# Mutating a minibinder against a bacterial Mrr domain protein

The starting design was a 64-residue minibinder modelled against a bacterial protein containing a type IV restriction endonuclease Mrr domain.

Target: MVYKHNQLSKAGMFEIDKLTGDDFEKYLAILFEKLGYKVQIVGSHKGDYGTDLIIEKQGVRTAVQAKCWHNPVGIKSIQEVYGSLHIYNSTKALVVTNNYFTHQAKLLAETNNVELWDRDLLAKTILSTTV

Starting design: MVIEMTLEEYVKYQMENPNEPIIFLDKEDDDYVYVKLKGEKKARISKEDYLKSTEILEKWEASQ

A model of the two together, with the target as the first chain:
Amino acid sequence: MVYKHNQLSKAGMFEIDKLTGDDFEKYLAILFEKLGYKVQIVGSHKGDYGTDLIIEKQGVRTAVQAKCWHNPVGIKSIQEVYGSLHIYNSTKALVVTNNYFTHQAKLLAETNNVELWDRDLLAKTILSTTV
Amino acid sequence: MVIEMTLEEYVKYQMENPNEPIIFLDKEDDDYVYVKLKGEKKARISKEDYLKSTEILEKWEASQ
Repeated sequence: MVYKHNQLSKAGMFEIDKLTGDDFEKYLAILFEKLGYKVQIVGSHKGDYGTDLIIEKQGVRTAVQAKCWHNPVGIKSIQEVYGSLHIYNSTKALVVTNNYFTHQAKLLAETNNVELWDRDLLAKTILSTTV
Repeated sequence: MVIEMTLEEYVKYQMENPNEPIIFLDKEDDDYVYVKLKGEKKARISKEDYLKSTEILEKWEASQ
């Protein structure tokens, strides 16, 4: 069971790696809905407002930035999502990637209470919704 | 007291203090981003310079 589970997780992430940014956002919207969130896709413009999705559960609004990248996600993404919180009336920030975060990004996010979903957490979360 | 930082000062601070990241302050402002630095010092940077700083800091981070 563990062996098959890990193989399915890796295969699923390889398919995620092939998505465009827009398709990754749509995929995440479906995933968050399965997790019980109300989801709004804000826009496909990178850099305009620093937020790709707004998710809401139990009255808490989270601004989400989605990064489907070949390289680790750095501090810029943390800065962007935080800078957009007021625009979207959100009290929480989340960055989700199919990759990993740099050390500096993790430190900045921890200091400023920005939630991070790296490749491993994303894969685990996807598996939790497919059973 | 809130000091105003230039783009150069803001970038230099972060490059010199990589293990003491800035703390974003929850202050709604159309023109400025407000931050807390080490030593409980409060500062602000224009949103224009803040956005420019993100590109400079990204390149610096990648070079580390």

All structures were computed, and every statement about binding is a prediction drawn from them rather than a measurement.

The binder met a mostly helical target surface with a loop and its second helix. Loop residues P21 to F24 lay across target Q79, Y82, L107, L108, T111 and N112, and binder E28 reached target H86. Along helix 2, binder Y50 and T54 faced target Q79, E55 and E58 formed salt bridges with target K76, and E61 sat beside target I75 and T102.

Each step mutated the working design, meaning the best design up to that point, and was compared with it. Mutations always refer to the binder.

## 1. E28→H and E61→M

Loop residue E28 rested against target H86. In helix 2, E61 nestled among target G74, I75, T102 and Q104, hydrogen-bonding to T102 and the I75 backbone. Following both mutations, the complex showed greatly impaired predicted binding, and they were dropped.

The variant could not be placed reliably. Methionine cannot reproduce a carboxylate's hydrogen bonds, although the histidine may also have contributed.

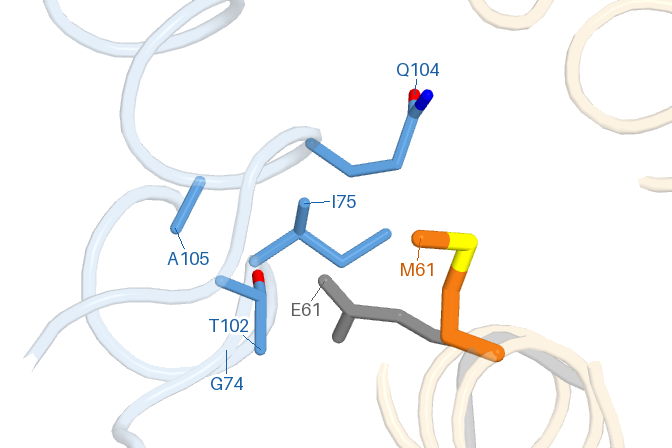
E61→M near target G74, I75, T102 and Q104, with the old side chain gray, the new one orange and target residues blue. These views use one predicted model apiece and draw its polar contacts as dashes; a bond that most other predictions lack is treated as absent in the text.

## 2. I23→L, D26→N and E61→Q

In the loop, I23 leaned on target T111 and D26 grazed target Y82, while E61 held its polar site. Swapped into the working design, the three mutations severely weakened modelled binding and were discarded.

No dependable arrangement emerged. Glutamine keeps glutamate's length but lacks its charge, which may have mattered, though the loop mutations could not be excluded.

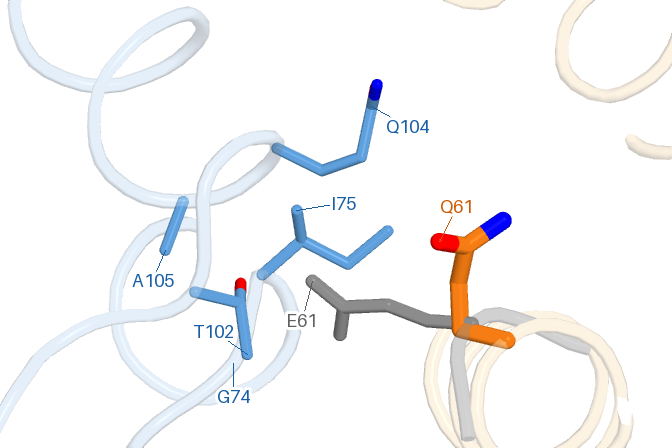
E61→Q beside target G74, I75, T102 and Q104.

## 3. E61→N

This step changed only E61, the hydrogen-bonding partner of target I75 and T102. The variant was predicted to associate far less readily than the working design, so glutamate stayed.

Its position on the target was uncertain. Asparagine is shorter and neutral, suggesting that this site needed glutamate's reach, its charge or both.

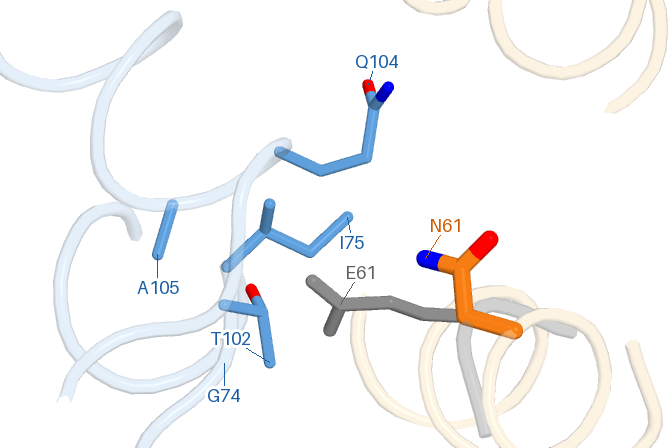
E61→N with target G74, I75, T102 and Q104.

## 4. L57→A and E61→M

L57, one helical turn before E61, brushed target I75 and Q79, while E61 bonded to I75 and T102. In the prediction, the pair strongly disfavored complex formation, and it was not kept.

Again no trustworthy complex resulted. Losing the carboxylate was a plausible cause, leaving the effect of trimming L57 unknown.

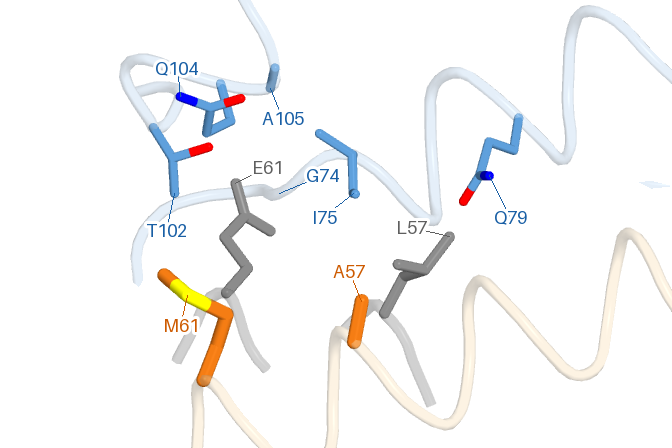
L57→A and E61→M near target I75, Q79, T102 and Q104.

## 5. P18→E

Loop residue P18 lay in light contact with target Q104 and L107. With glutamate there, the complex showed impaired predicted binding, and proline was retained.

The variant had no well-defined placement, and such slight original contacts did not explain the loss. Proline restricts the backbone and may have helped shape the loop.

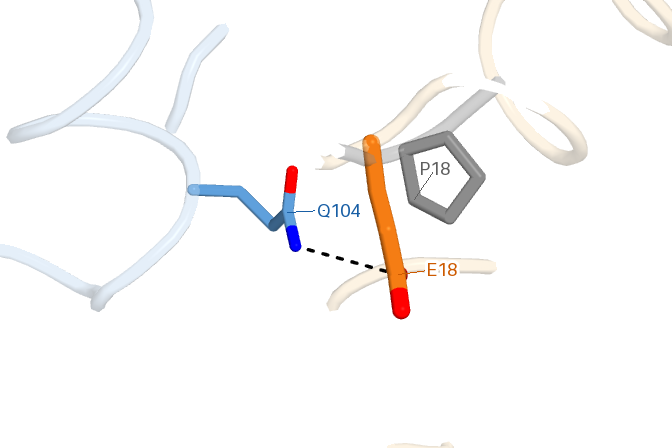
P18→E beside target Q104.

## 6. P21→R, F24→L and E58→D

P21 sat against target L107, L108 and T111. F24 contacted target Q79, Y82 and N112, with its backbone bonded to N112, and E58 paired with target K76. Introduced together, the mutations sharply reduced computed binding and were set aside.

No reliable contacts could be read. A charge on a largely nonpolar patch, a lost aromatic ring and a shortened acid were all possible causes.

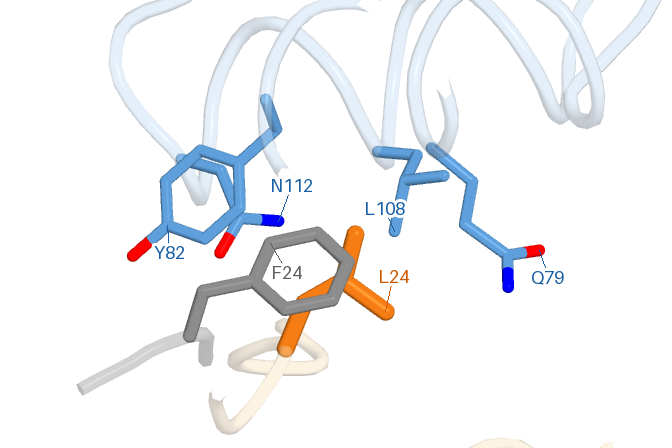
F24→L among target Q79, Y82, L108 and N112.

## 7. I22→L and E61→R

Loop residue I22 bonded through its backbone to target N112, and E61 engaged target I75 and T102. The double mutant was expected to associate much less readily, leaving the working design unchanged.

The model did not settle on a binding mode. Arginine reverses the charge at position 61 and donates hydrogen bonds where glutamate accepts them, a likely mismatch. The leucine's share was unresolved.

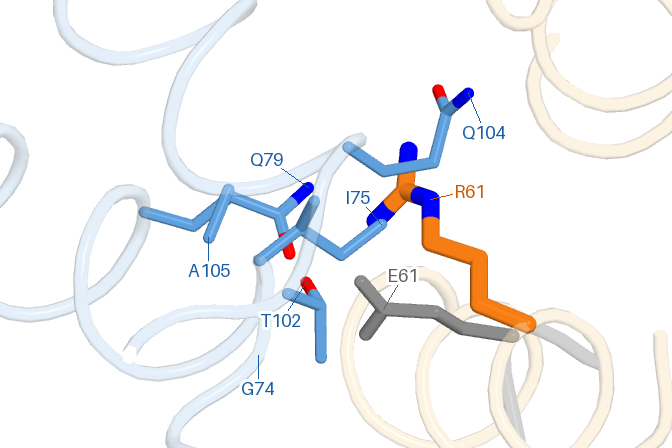
E61→R near target G74, I75, T102 and Q104.

## 8. I22→L and Y50→H

I22 made its backbone bond to target N112, while Y50 in helix 2 lay against target Q79 and hydrogen-bonded to its backbone. These mutations likely disfavored complex formation, by a large modelled margin, and neither was kept.

The docking was unreliable. Histidine might have fallen short of tyrosine's reach, or leucine might have altered the loop.

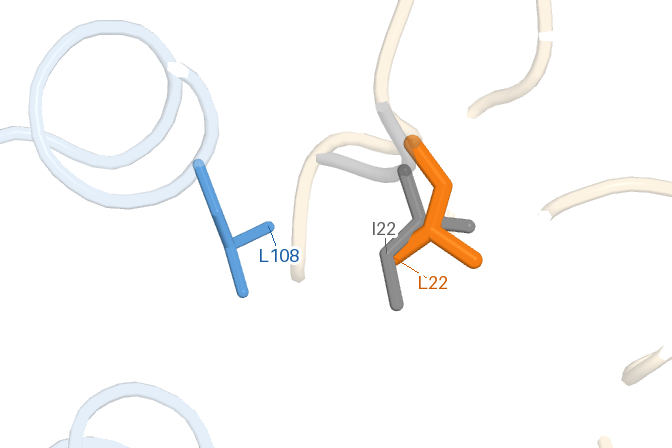
I22→L next to target L108.

## 9. Q14→M, L25→I and D26→N

Q14 in helix 1 grazed target Q79, and loop residues L25 and D26 skimmed target Y82. Following these mutations, the complex showed improved predicted binding, and all three entered the working design.

M14 now brushed target I75, I25 stayed lightly against Y82, and N26 skimmed both Y82 and H86. Binder E61 lost its contact with target Q104. These faint changes did not clearly explain the gain, though methionine may have suited the nonpolar I75. No single mutation could be credited, but D26→N, also present in step 2, was evidently tolerable here.

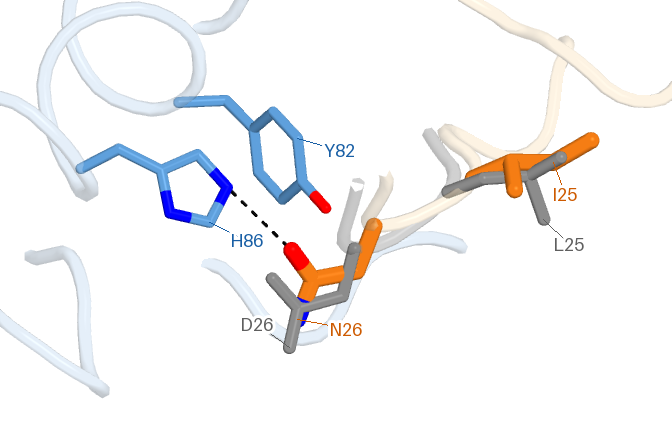
L25→I and D26→N beside target Y82 and H86.

## 10. P21→I

The ring of loop residue P21 rested on target L107, L108 and T111. Placed in the working design, isoleucine greatly weakened modelled binding and was rejected.

No credible placement was found. Since isoleucine is also nonpolar, hydrophobicity alone seemed insufficient, and proline's compact shape or backbone constraint probably mattered.

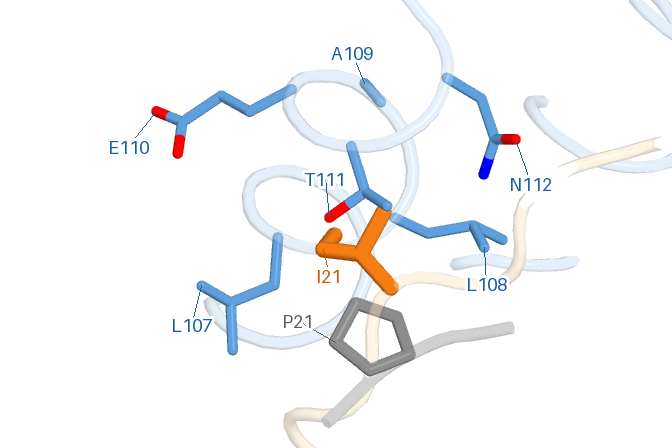
P21→I near target L107, L108, T111 and N112.

## 11. E28→A and E58→F

E28 touched target H86, and E58 in helix 2 lay along target K76. The variant was predicted to associate far less readily and was not carried forward.

Its contacts could not be established. Alanine removed a polar group near the histidine, and phenylalanine removed an acid near the lysine, so either could have been responsible.

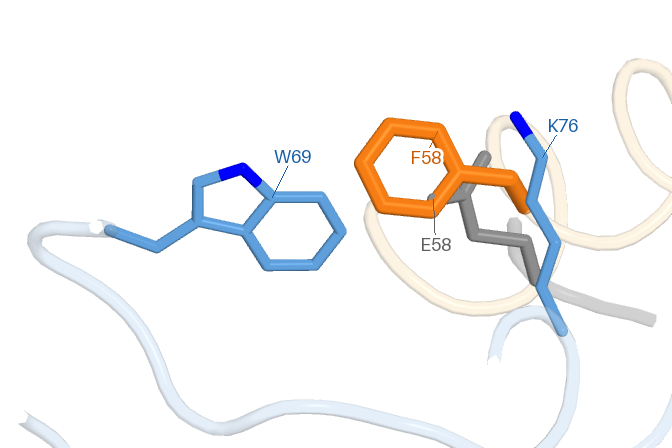
E58→F with target W69 and K76.

## 12. P18→H, F24→Y and Y50→T

P18 lightly touched target Q104 and L107, F24 engaged target Y82 and N112, and Y50 contacted and hydrogen-bonded to target Q79. The combination strongly disfavored complex formation in the model and was abandoned.

The complex was too uncertain to inspect. Threonine lacks tyrosine's ring and reach, but the lost proline or the added hydroxyl at position 24 might also have hurt.

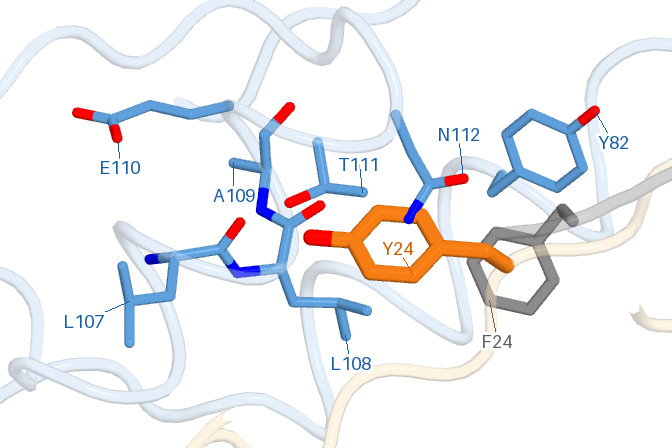
F24→Y near target Y82, L108, T111 and N112.

## 13. I22→V and E28→N

I22 bonded through its backbone to target N112, while E28 touched target H86 without a hydrogen bond. After both mutations, the complex showed improved predicted binding, and this variant became the working design.

V22 preserved the backbone bond and, like isoleucine, was β-branched. N28 kept the contact with H86 and added a hydrogen bond, and binder D30 also bonded to H86. Better polar pairing with this histidine was a plausible reason, although the two mutations were not separated.

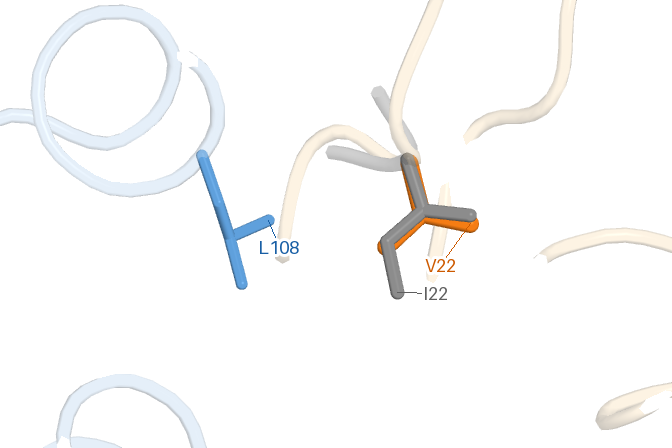
I22→V beside target L108.

## 14. T54→G

T54, in helix 2, pressed against target K76 and Q79. Swapped into the working design, glycine greatly boosted computed binding and was carried forward.

G54 only grazed those residues, while the backbone of binder Y50 gained a hydrogen bond to Q79. Glycine usually destabilizes helices, but here removing the side chain probably gave Q79 room to bond with the binder's helix.

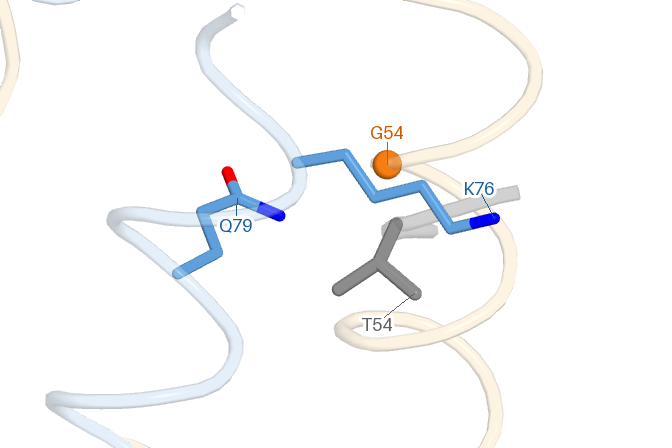
T54→G facing target K76 and Q79.

## 15. G54→M

G54 had only glancing contact with target K76 and Q79. The methionine variant was predicted to associate far less readily, so glycine remained.

M54 lay against target K76, Q79 and E80, and binder I23 gained contact with target T111. However, Q79 lost its hydrogen bonds to binder S53 and the Y50 backbone, and target Q104 lost its bond to the binder's P18 backbone. As with threonine, bulk here seemed to obstruct polar pairing.

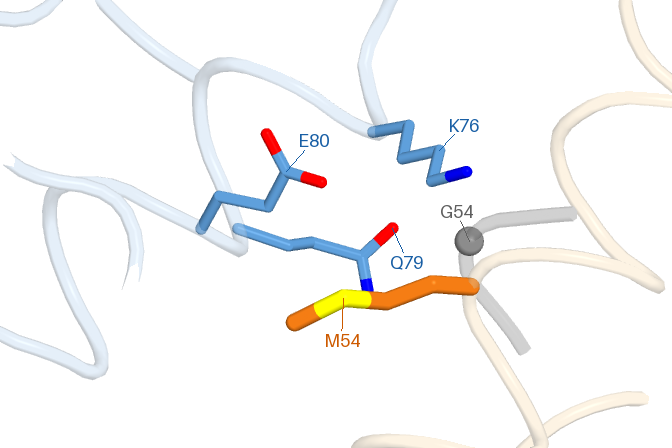
G54→M with target K76, Q79 and E80.

## 16. Y50→H

Y50 lay against target Q79, bonding to it through its own backbone and also to the Q79 backbone. Histidine was predicted to disfavor complex formation heavily and was not adopted.

H50 kept the contact and its own backbone bond, but the bond to the Q79 backbone disappeared. Binder Y10, I25 and W60 lost interactions with target Q79, Y82 and Q104, respectively. Binder E58 gained contact with target G74 and a bond to the K76 backbone, evidently without compensating. Tyrosine's longer, hydroxyl-tipped side chain probably helped seat the whole binder.

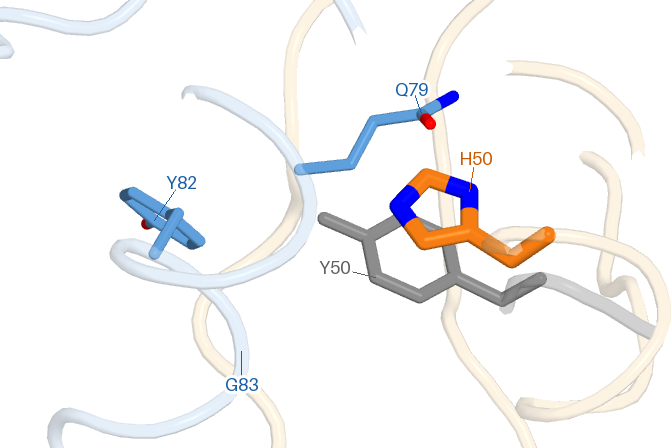
Y50→H near target Q79, Y82 and G83.

## The final design and the target's preferences

The best design came from step 14 and carried Q14→M, I22→V, L25→I, D26→N, E28→N and T54→G. Its predicted binding was far better than the starting design's, and its interface was modelled with confidence.

Final design: MVIEMTLEEYVKYMMENPNEPVIFINKNDDDYVYVKLKGEKKARISKEDYLKSGEILEKWEASQ

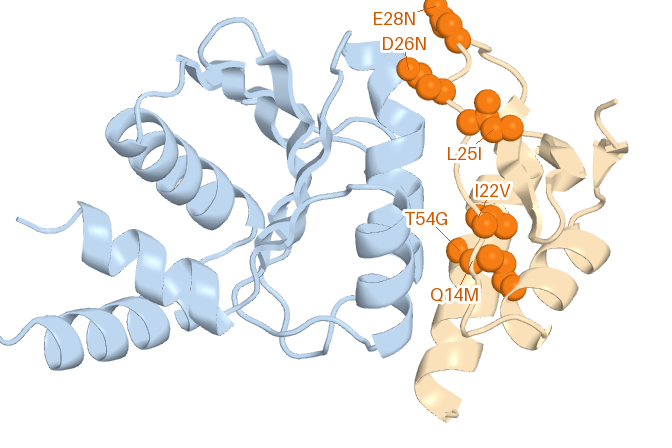
The final complex, with the target pale blue, the binder pale orange and side chains differing from the start as orange spheres.

Along helix 2, the predictions favored glutamate at position 61, bonding to target T102 and the I75 backbone. Every variant replacing it fared far worse, although only asparagine was tested alone. Target Q79 was best served by tyrosine at 50 and glycine at 54, with hydrogen bonds from binder Y10 and S53. Binder E55 and E58 remained as acidic partners for target K76, and M14 and L57 offered nonpolar contact with target I75.

In the loop, the predictions favored prolines at 18 and 21, the latter against target L107, L108 and T111. The best design also had backbone bonds from V22 and F24 to target N112, the F24 ring against target Y82 and L108, and small polar partners, N28 and D30, for target H86. These features were not tested individually.

The predictions argued against replacing either proline or E61, shortening Y50, or filling position 54, where extra contact came at the expense of hydrogen bonds to target Q79.